# Fitting a helical minibinder to a DUF930 protein

How can a small helical protein cover exposed leucines and aromatic rings while accommodating the charged side chains among them? That is the problem posed by this site on a DUF930 domain-containing protein from Microbulbifer. Burying hydrocarbon is generally favorable, but any charge stripped of water along the way needs a new partner.

Target sequence: MLHAPTAVVRFSLPLLAVLALSAWTRAADETVGEPQLSAAQTKVVEEQIAGLKSAEGRQLASKWSNAKKVAEVMCQPLALETLRARVPGTDRVFLGTEDQGTLTLSSNRLLSGRGELRLGNDWREFLFDCHLDPDTGKATAFRVTFEER

Starting binder, 64 residues: MSEELRRLAEKYERRLKSLKDSIPPKYYRKIENEFKEELKNGKLSRKFFLKIVDALVKAELRSQ

A model of the two together, with the target as the first chain:
Amino acid sequence: MLHAPTAVVRFSLPLLAVLALSAWTRAADETVGEPQLSAAQTKVVEEQIAGLKSAEGRQLASKWSNAKKVAEVMCQPLALETLRARVPGTDRVFLGTEDQGTLTLSSNRLLSGRGELRLGNDWREFLFDCHLDPDTGKATAFRVTFEER
Amino acid sequence: MSEELRRLAEKYERRLKSLKDSIPPKYYRKIENEFKEELKNGKLSRKFFLKIVDALVKAELRSQ
Repeated sequence: MLHAPTAVVRFSLPLLAVLALSAWTRAADETVGEPQLSAAQTKVVEEQIAGLKSAEGRQLASKWSNAKKVAEVMCQPLALETLRARVPGTDRVFLGTEDQGTLTLSSNRLLSGRGELRLGNDWREFLFDCHLDPDTGKATAFRVTFEER
Repeated sequence: MSEELRRLAEKYERRLKSLKDSIPPKYYRKIENEFKEELKNGKLSRKFFLKIVDALVKAELRSQ
């Protein structure tokens, strides 16, 4: 009687152990990408992307990095407002470039990078920090440093 | 150049020209040069089309 029940318990344990080891190892080895967005931040980004006119645009923007989503959706409006105040006549702001390494999402609270503003026929480069509120999905501060010559 | 490629090139060229005022000139020229290279090779790739779509989406978001 006692010898037969022991075999059933052991078969169950090996299956669970294999799954646990696989999940543990796989989770530890998976590429840790950029920081994840909060639920509120994700909602703001997804709503803006859903509002895009073209299906191709919506599909492409949904595959952007989190840094790019944050830059284009959350930071851009505050960046334009801030730079218009700092440099009167600013009519375009470009956060990041098409080149690698010009946007860095350090956490869901901070995006940093390089950008350019347009004033008349001139483009001026700047460095920026964009502070984010994970609870509201909004940018709360945009700080700019202009590079000297 | 085939009639199909010509129609596609005209569509892409219109979309590319609408970006001229929206992005820095050095990036516009880079995309424009890639367009010219694709046409020289007798085709317009989906990869290149998606670059134009990416720029148009960013321009749309920035105008809001």

All structures and binding effects here are computed estimates, which only experiments could confirm. Each variant makes a single substitution in the parent sequence, the best design up to that point.

## Helix 3 and the loop after helix 1

Which is predicted to bind more strongly, Glu60Leu or the parent sequence? The parent, by a wide margin. Binder Glu60, in helix 3, rests against target Leu52 and Lys53 and hydrogen-bonds to the latter's backbone. Leucine cannot make that bond, which may explain the loss, although the variant's placement is too uncertain to show what happens instead.

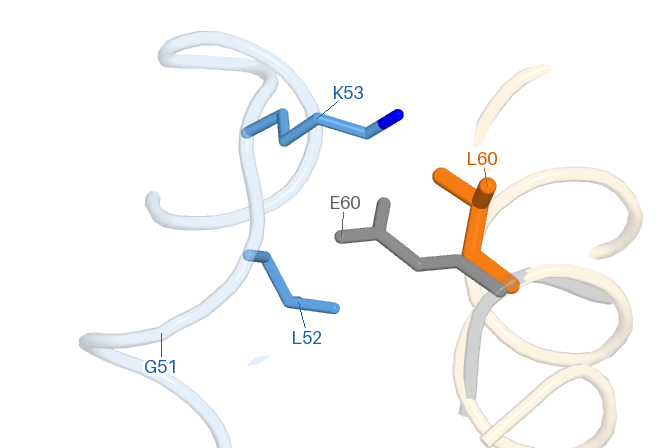
Glu60Leu, with the old side chain gray, the new one orange, and target Gly51, Leu52 and Lys53 blue. These views use one predicted model apiece and draw its polar contacts as dashes; the text goes by what most predictions agree on, which may be fewer bonds.

Does Ile23Val sacrifice binding strength? No, predicted strength is preserved. Ile23, in the binder's loop, only grazes target Phe94 and Trp123, while valine settles against Phe94. Either branched hydrocarbon seems to serve. As with every tie, the parent sequence is kept.

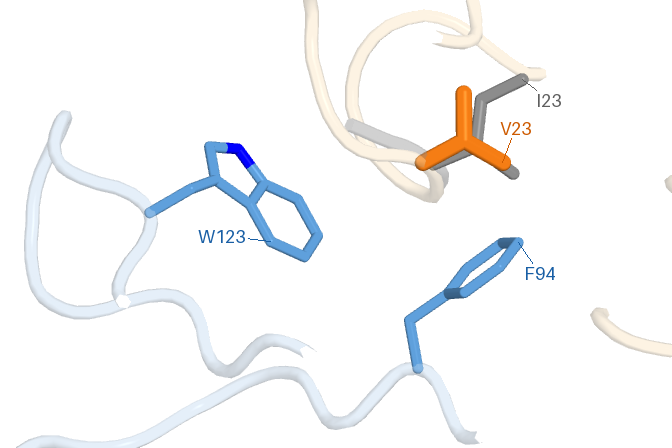
Ile23Val beside target Phe94 and Trp123.

Does Leu61Gln enhance binding? No, it reduces predicted binding. Binder Leu61 nestles against target Leu52 and Trp64, a nonpolar surface well matched to leucine. The glutamine variant has no reliable modelled pose, but its amide would plausibly give up water here for little in return.

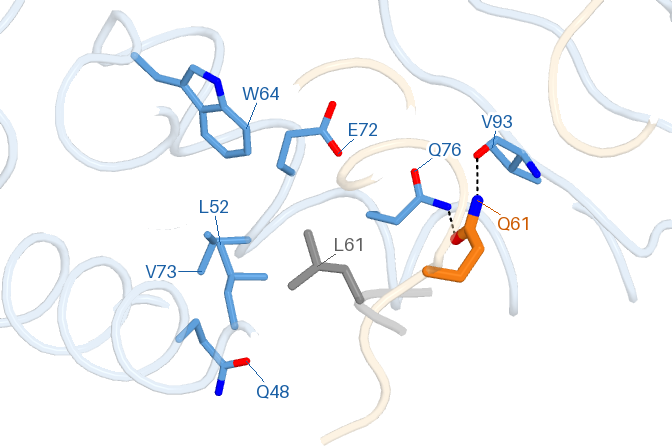
Leu61Gln among target residues including Leu52, Trp64 and Glu72.

Does Lys58Gln damage binding? It does not; computed binding is stable. Binder Lys58 lies against target Trp64, Lys68 and Glu72 and forms a salt bridge with target Glu98. Glutamine touches target Glu72 and Phe94. Losing the bridge may be offset by relief of two like-charge pairings: binder Lys58 with target Lys68, and binder Asp54 with target Glu98.

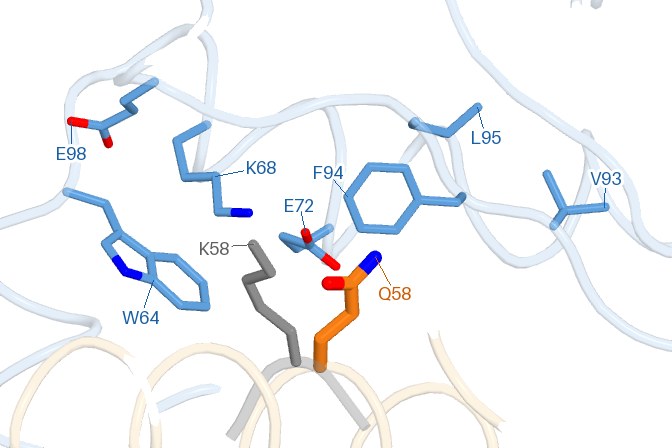
Lys58Gln with target residues including Trp64, Lys68, Glu72, Phe94 and Glu98.

Would Arg62Tyr bind less well than the parent sequence? No, it is expected to bind about as well. Tyrosine keeps arginine's packing against target Gln76 and Phe94 but gives up its salt bridge to target Glu72. Binder Lys58 switches its own bridge from target Glu98 to Glu72, which may compensate.

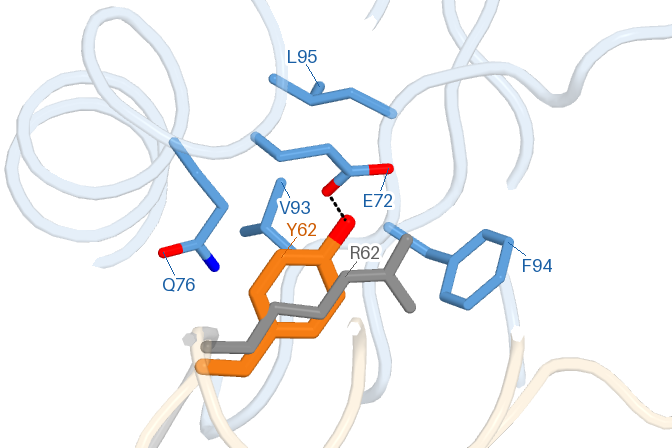
Arg62Tyr with target residues including Glu72, Gln76 and Phe94.

## Outlying positions and the end of helix 3

How does Lys11Glu rank against the parent sequence? The variant is predicted to bind more strongly and becomes the new parent. Neither residue at this helix 1 position keeps contact with the target. Elsewhere, target Glu98 loses both its unfavorable closeness to binder Asp54 and its bridge to binder Lys58. Arg62Tyr shows those same changes without benefit, so the contacts do not explain the gain. One possibility is that glutamate steadies the helix by pairing with the binder's own Arg14 and Arg15, a turn away.

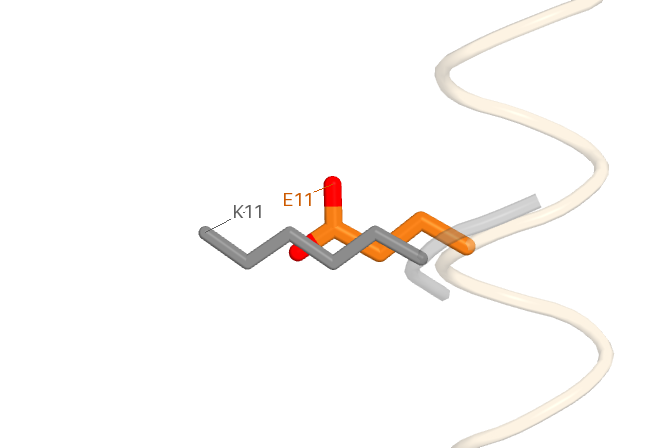
Lys11Glu, with no target residue near enough to draw.

Does Lys51Phe cost binding strength? Yes, the predicted loss is large. Neither side chain has a lasting target contact in this comparison, and the only new contact joins binder Leu61 to target Gln48. The interface offers no clear explanation, though replacing a charge with a bulky ring could disturb the binder itself.

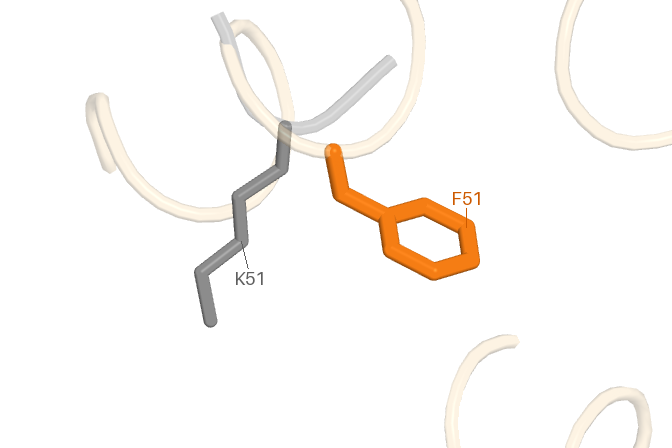
Lys51Phe, with no target residue within drawing range.

Does Arg62Ala strengthen binding? Yes, predicted binding improves, and the substitution is carried forward. In this parent, Arg62 touches target Gln76 and Phe94 but has no salt bridge. Alanine keeps the Gln76 contact. Meanwhile, binder Lys58 leaves target Trp64 and the like-charged Lys68, gaining a bridge to target Glu72 and a hydrogen bond to the backbone of target Leu95. A small residue may give the lysine room to settle, which would fit the lack of benefit from bulky tyrosine.

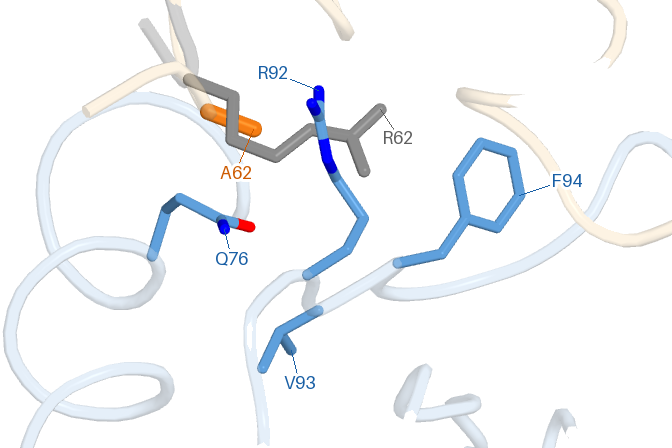
Arg62Ala beside target Gln76, Arg92, Val93 and Phe94.

Does Glu60Leu damage binding in this updated parent sequence? It does; modelled binding suffers. Leucine makes no lasting target contact, forfeiting glutamate's packing against target Leu52 and Lys53 along with the backbone hydrogen bond. The backbones of binder Ala59 and Leu61 gain bonds to target Arg92 and Gln76, respectively, but other contacts lapse, including binder Lys58's bond to target Leu95. Extra hydrocarbon apparently cannot replace a polar anchor.

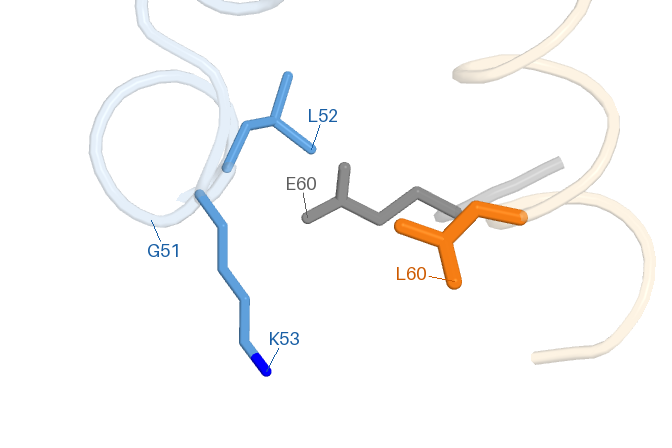
Glu60Leu beside target Gly51, Leu52 and Lys53.

## The junction of helices 1 and 2

Would Tyr27Phe bind more weakly than the parent sequence? No, the prediction is about level. Both rings reach from helix 2 to lie against target Phe94 and Glu98. The substitution removes only a hydroxyl, so the ring probably does the useful work. Tyrosine stays.

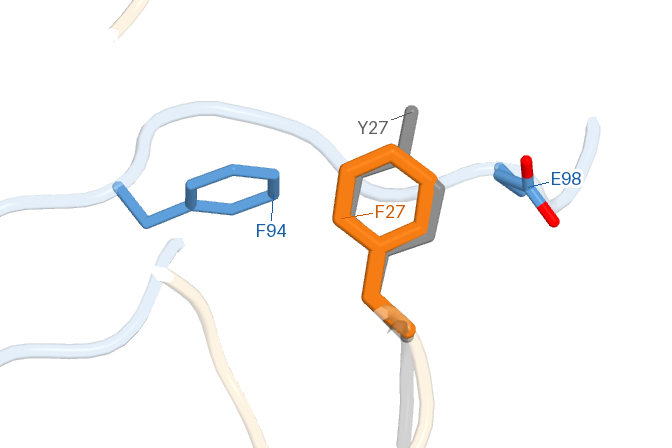
Tyr27Phe beside target Phe94 and Glu98.

Which binds more strongly, Asp21Pro or the parent sequence? The prediction favors the variant, which becomes the parent. Binder position 21 hydrogen-bonds to target Arg118 through its backbone, and proline preserves that bond. Neighboring binder Ser22 gains a backbone bond to target Arg92. Proline often disrupts helices, but near the end of helix 1 its restricted geometry may help present the backbone to these arginines.

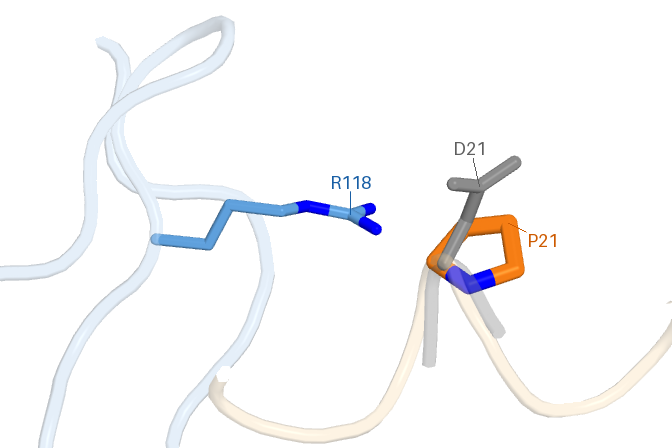
Asp21Pro beside target Arg118.

## Along helix 3

Does Asp54Phe sacrifice binding strength? Yes, computed strength falls sharply. Binder Asp54 touches target Leu60, hydrogen-bonds to target Trp64 and forms a salt bridge with target Lys68. Phenylalanine lies against target Leu60, Trp64 and Glu98 but can make neither polar interaction, and binder Ser22, Glu60 and Ala62 also lose contacts. Despite its hydrophobic neighbors, this spot seems to call for a compact carboxylate that satisfies both an indole NH and a positive charge.

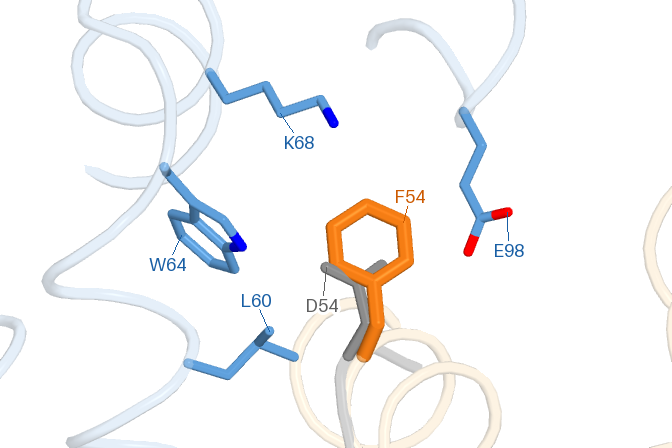
Asp54Phe among target Leu60, Trp64, Lys68 and Glu98.

Does Arg46Tyr enhance binding? No, predicted binding is essentially unaltered. Neither residue engages the target consistently. A salt bridge that the current parent makes between binder Lys51 and target Glu98 disappears without evident cost.

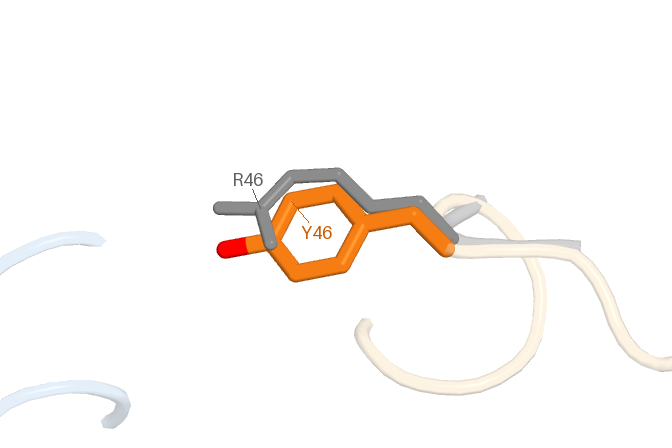
Arg46Tyr, with the old binder overlaid on the new pose and no target residue close enough to draw.

Does Lys51His harm binding? It does; predicted binding weakens. Histidine loses lysine's packing and salt bridge with target Glu98, and binder Ser22 loses its bond to target Arg92. The bridge is unlikely to be the whole explanation, since Arg46Tyr sheds it harmlessly and Lys51Phe fares badly against a parent that lacks it. Lysine may also suit the binder's own structure or overall charge better than either ring.

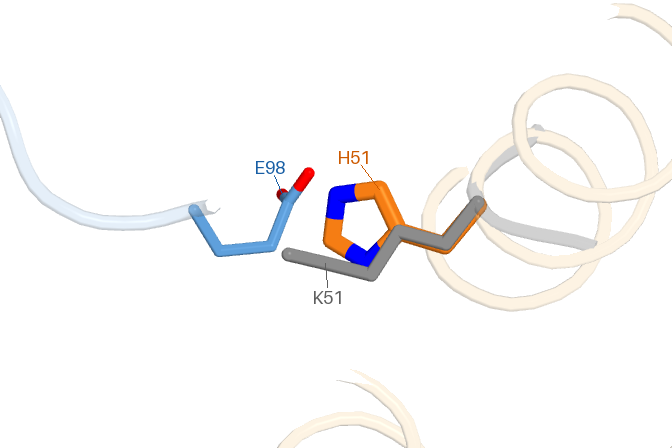
Lys51His beside target Glu98.

Would Ala59Glu bind less well than the parent sequence? No, it is expected to do about as well. Alanine and glutamate both merely brush target Arg92. An opposite charge nearby does not guarantee a salt bridge, and none appears here.

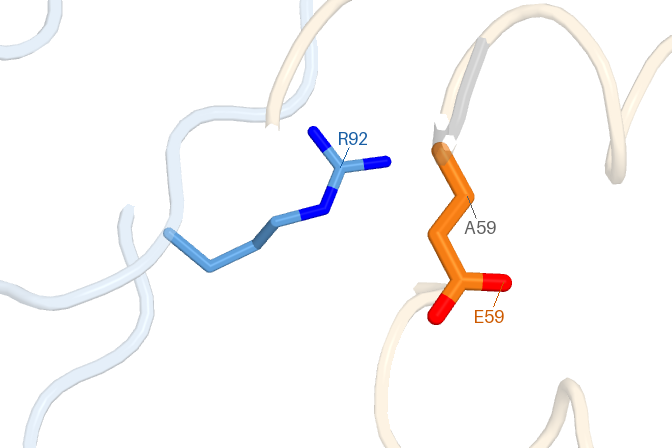
Ala59Glu beside target Arg92.

Which holds the target more tightly, Leu61Thr or the parent sequence? The parent, according to the prediction. Binder Leu61 sits against target Leu52, Trp64 and Glu72. Threonine trades that packing for a hydrogen bond to Glu72 and a backbone bond to target Gln76. Binder Ala62 gains contacts, while binder Ser22, Tyr27 and Lys51 lose some. Together with Leu61Gln, this suggests that nonpolar coverage is worth more here than added hydrogen bonds.

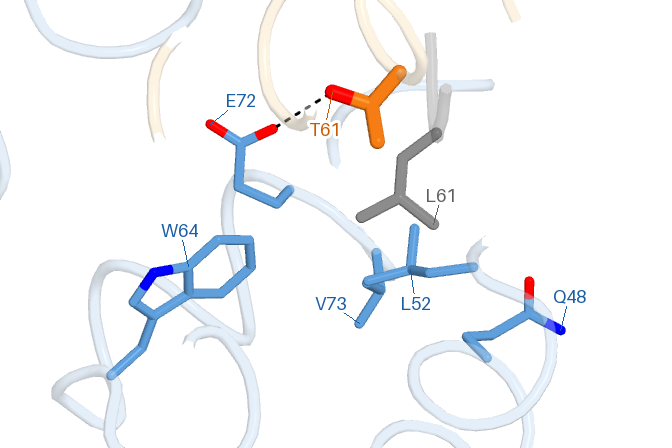
Leu61Thr among target Gln48, Leu52, Trp64, Glu72 and Val73.

Does Glu60Gln give up binding strength? Yes, a great deal in the prediction. Glutamine still touches target Leu52 and bonds to the backbone of target Lys53, even adding a bond to that of target Gly51, although packing against Lys53 is lost. These modest changes hardly explain so large a drop. The missing negative charge may matter, perhaps because it strengthens the backbone bond or attracts the nearby lysine.

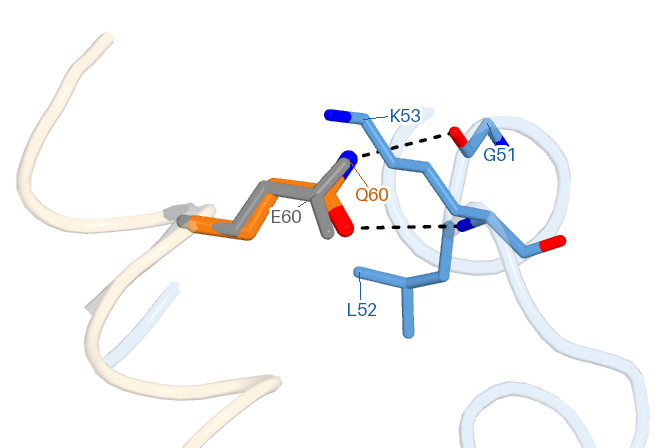
Glu60Gln near target Gly51, Leu52 and Lys53, with the old binder overlaid on the new pose.

Does Glu60Asp improve binding? No, it greatly reduces predicted binding. Aspartate keeps the charge but is one methylene shorter, and it scarcely reaches target Leu52 and Lys53. The backbone hydrogen bond goes, binder Ser22 and Ala62 lose contacts, and binder Asp54 comes near the like-charged target Glu98. Taken together, the leucine, glutamine and aspartate variants suggest that this position needs both charge and reach.

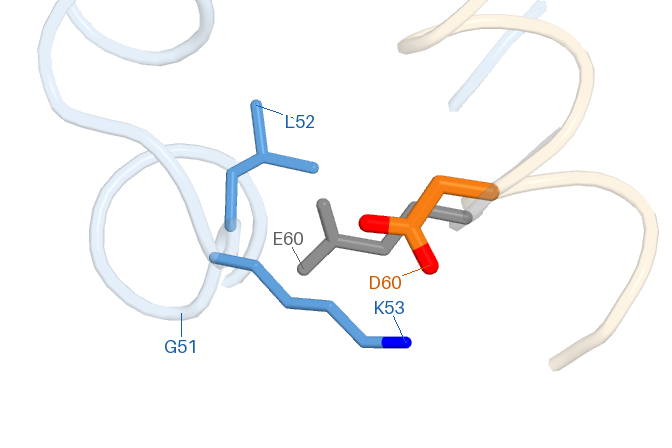
Glu60Asp beside target Gly51, Leu52 and Lys53.

## The whole interface

The best design carries Lys11Glu, Asp21Pro and Arg62Ala, and it is predicted to bind far better than the starting binder.

Final sequence: MSEELRRLAEEYERRLKSLKPSIPPKYYRKIENEFKEELKNGKLSRKFFLKIVDALVKAELASQ

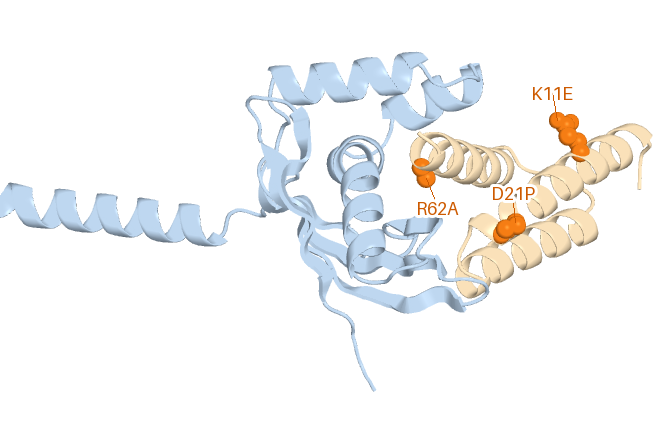
The final complex, with the target pale blue, the binder pale orange and the side chains that differ from the start shown as orange spheres.

In this confidently modelled interface, binder helix 3 covers target Leu52, Leu60 and Trp64 using Val53, Val57 and Leu61. Binder Ile23, Pro24, Pro25 and Tyr27 cover target Phe94 and Trp123, while binder Lys26 and Lys30 pair with target Glu125 and Asp99. Of these binder positions, only 23, 27 and 61 are tested by substitution, so the other roles rest on the structure alone.

The predictions favor a hydrophobic leucine at binder position 61, supported by two precisely placed acids: Asp54 for target Trp64 and Lys68, and Glu60 for the backbone of target Lys53. They also favor lysine at binder position 51, a small residue at 62, proline at 21 and, away from the interface, glutamate at 11. Binder positions 23, 27, 46, 58 and 59 tolerate the alternatives tried. The changes to avoid, by these predictions, are polar residues at 61, aromatic rings at 51 or 54, and shortening or neutralizing Glu60.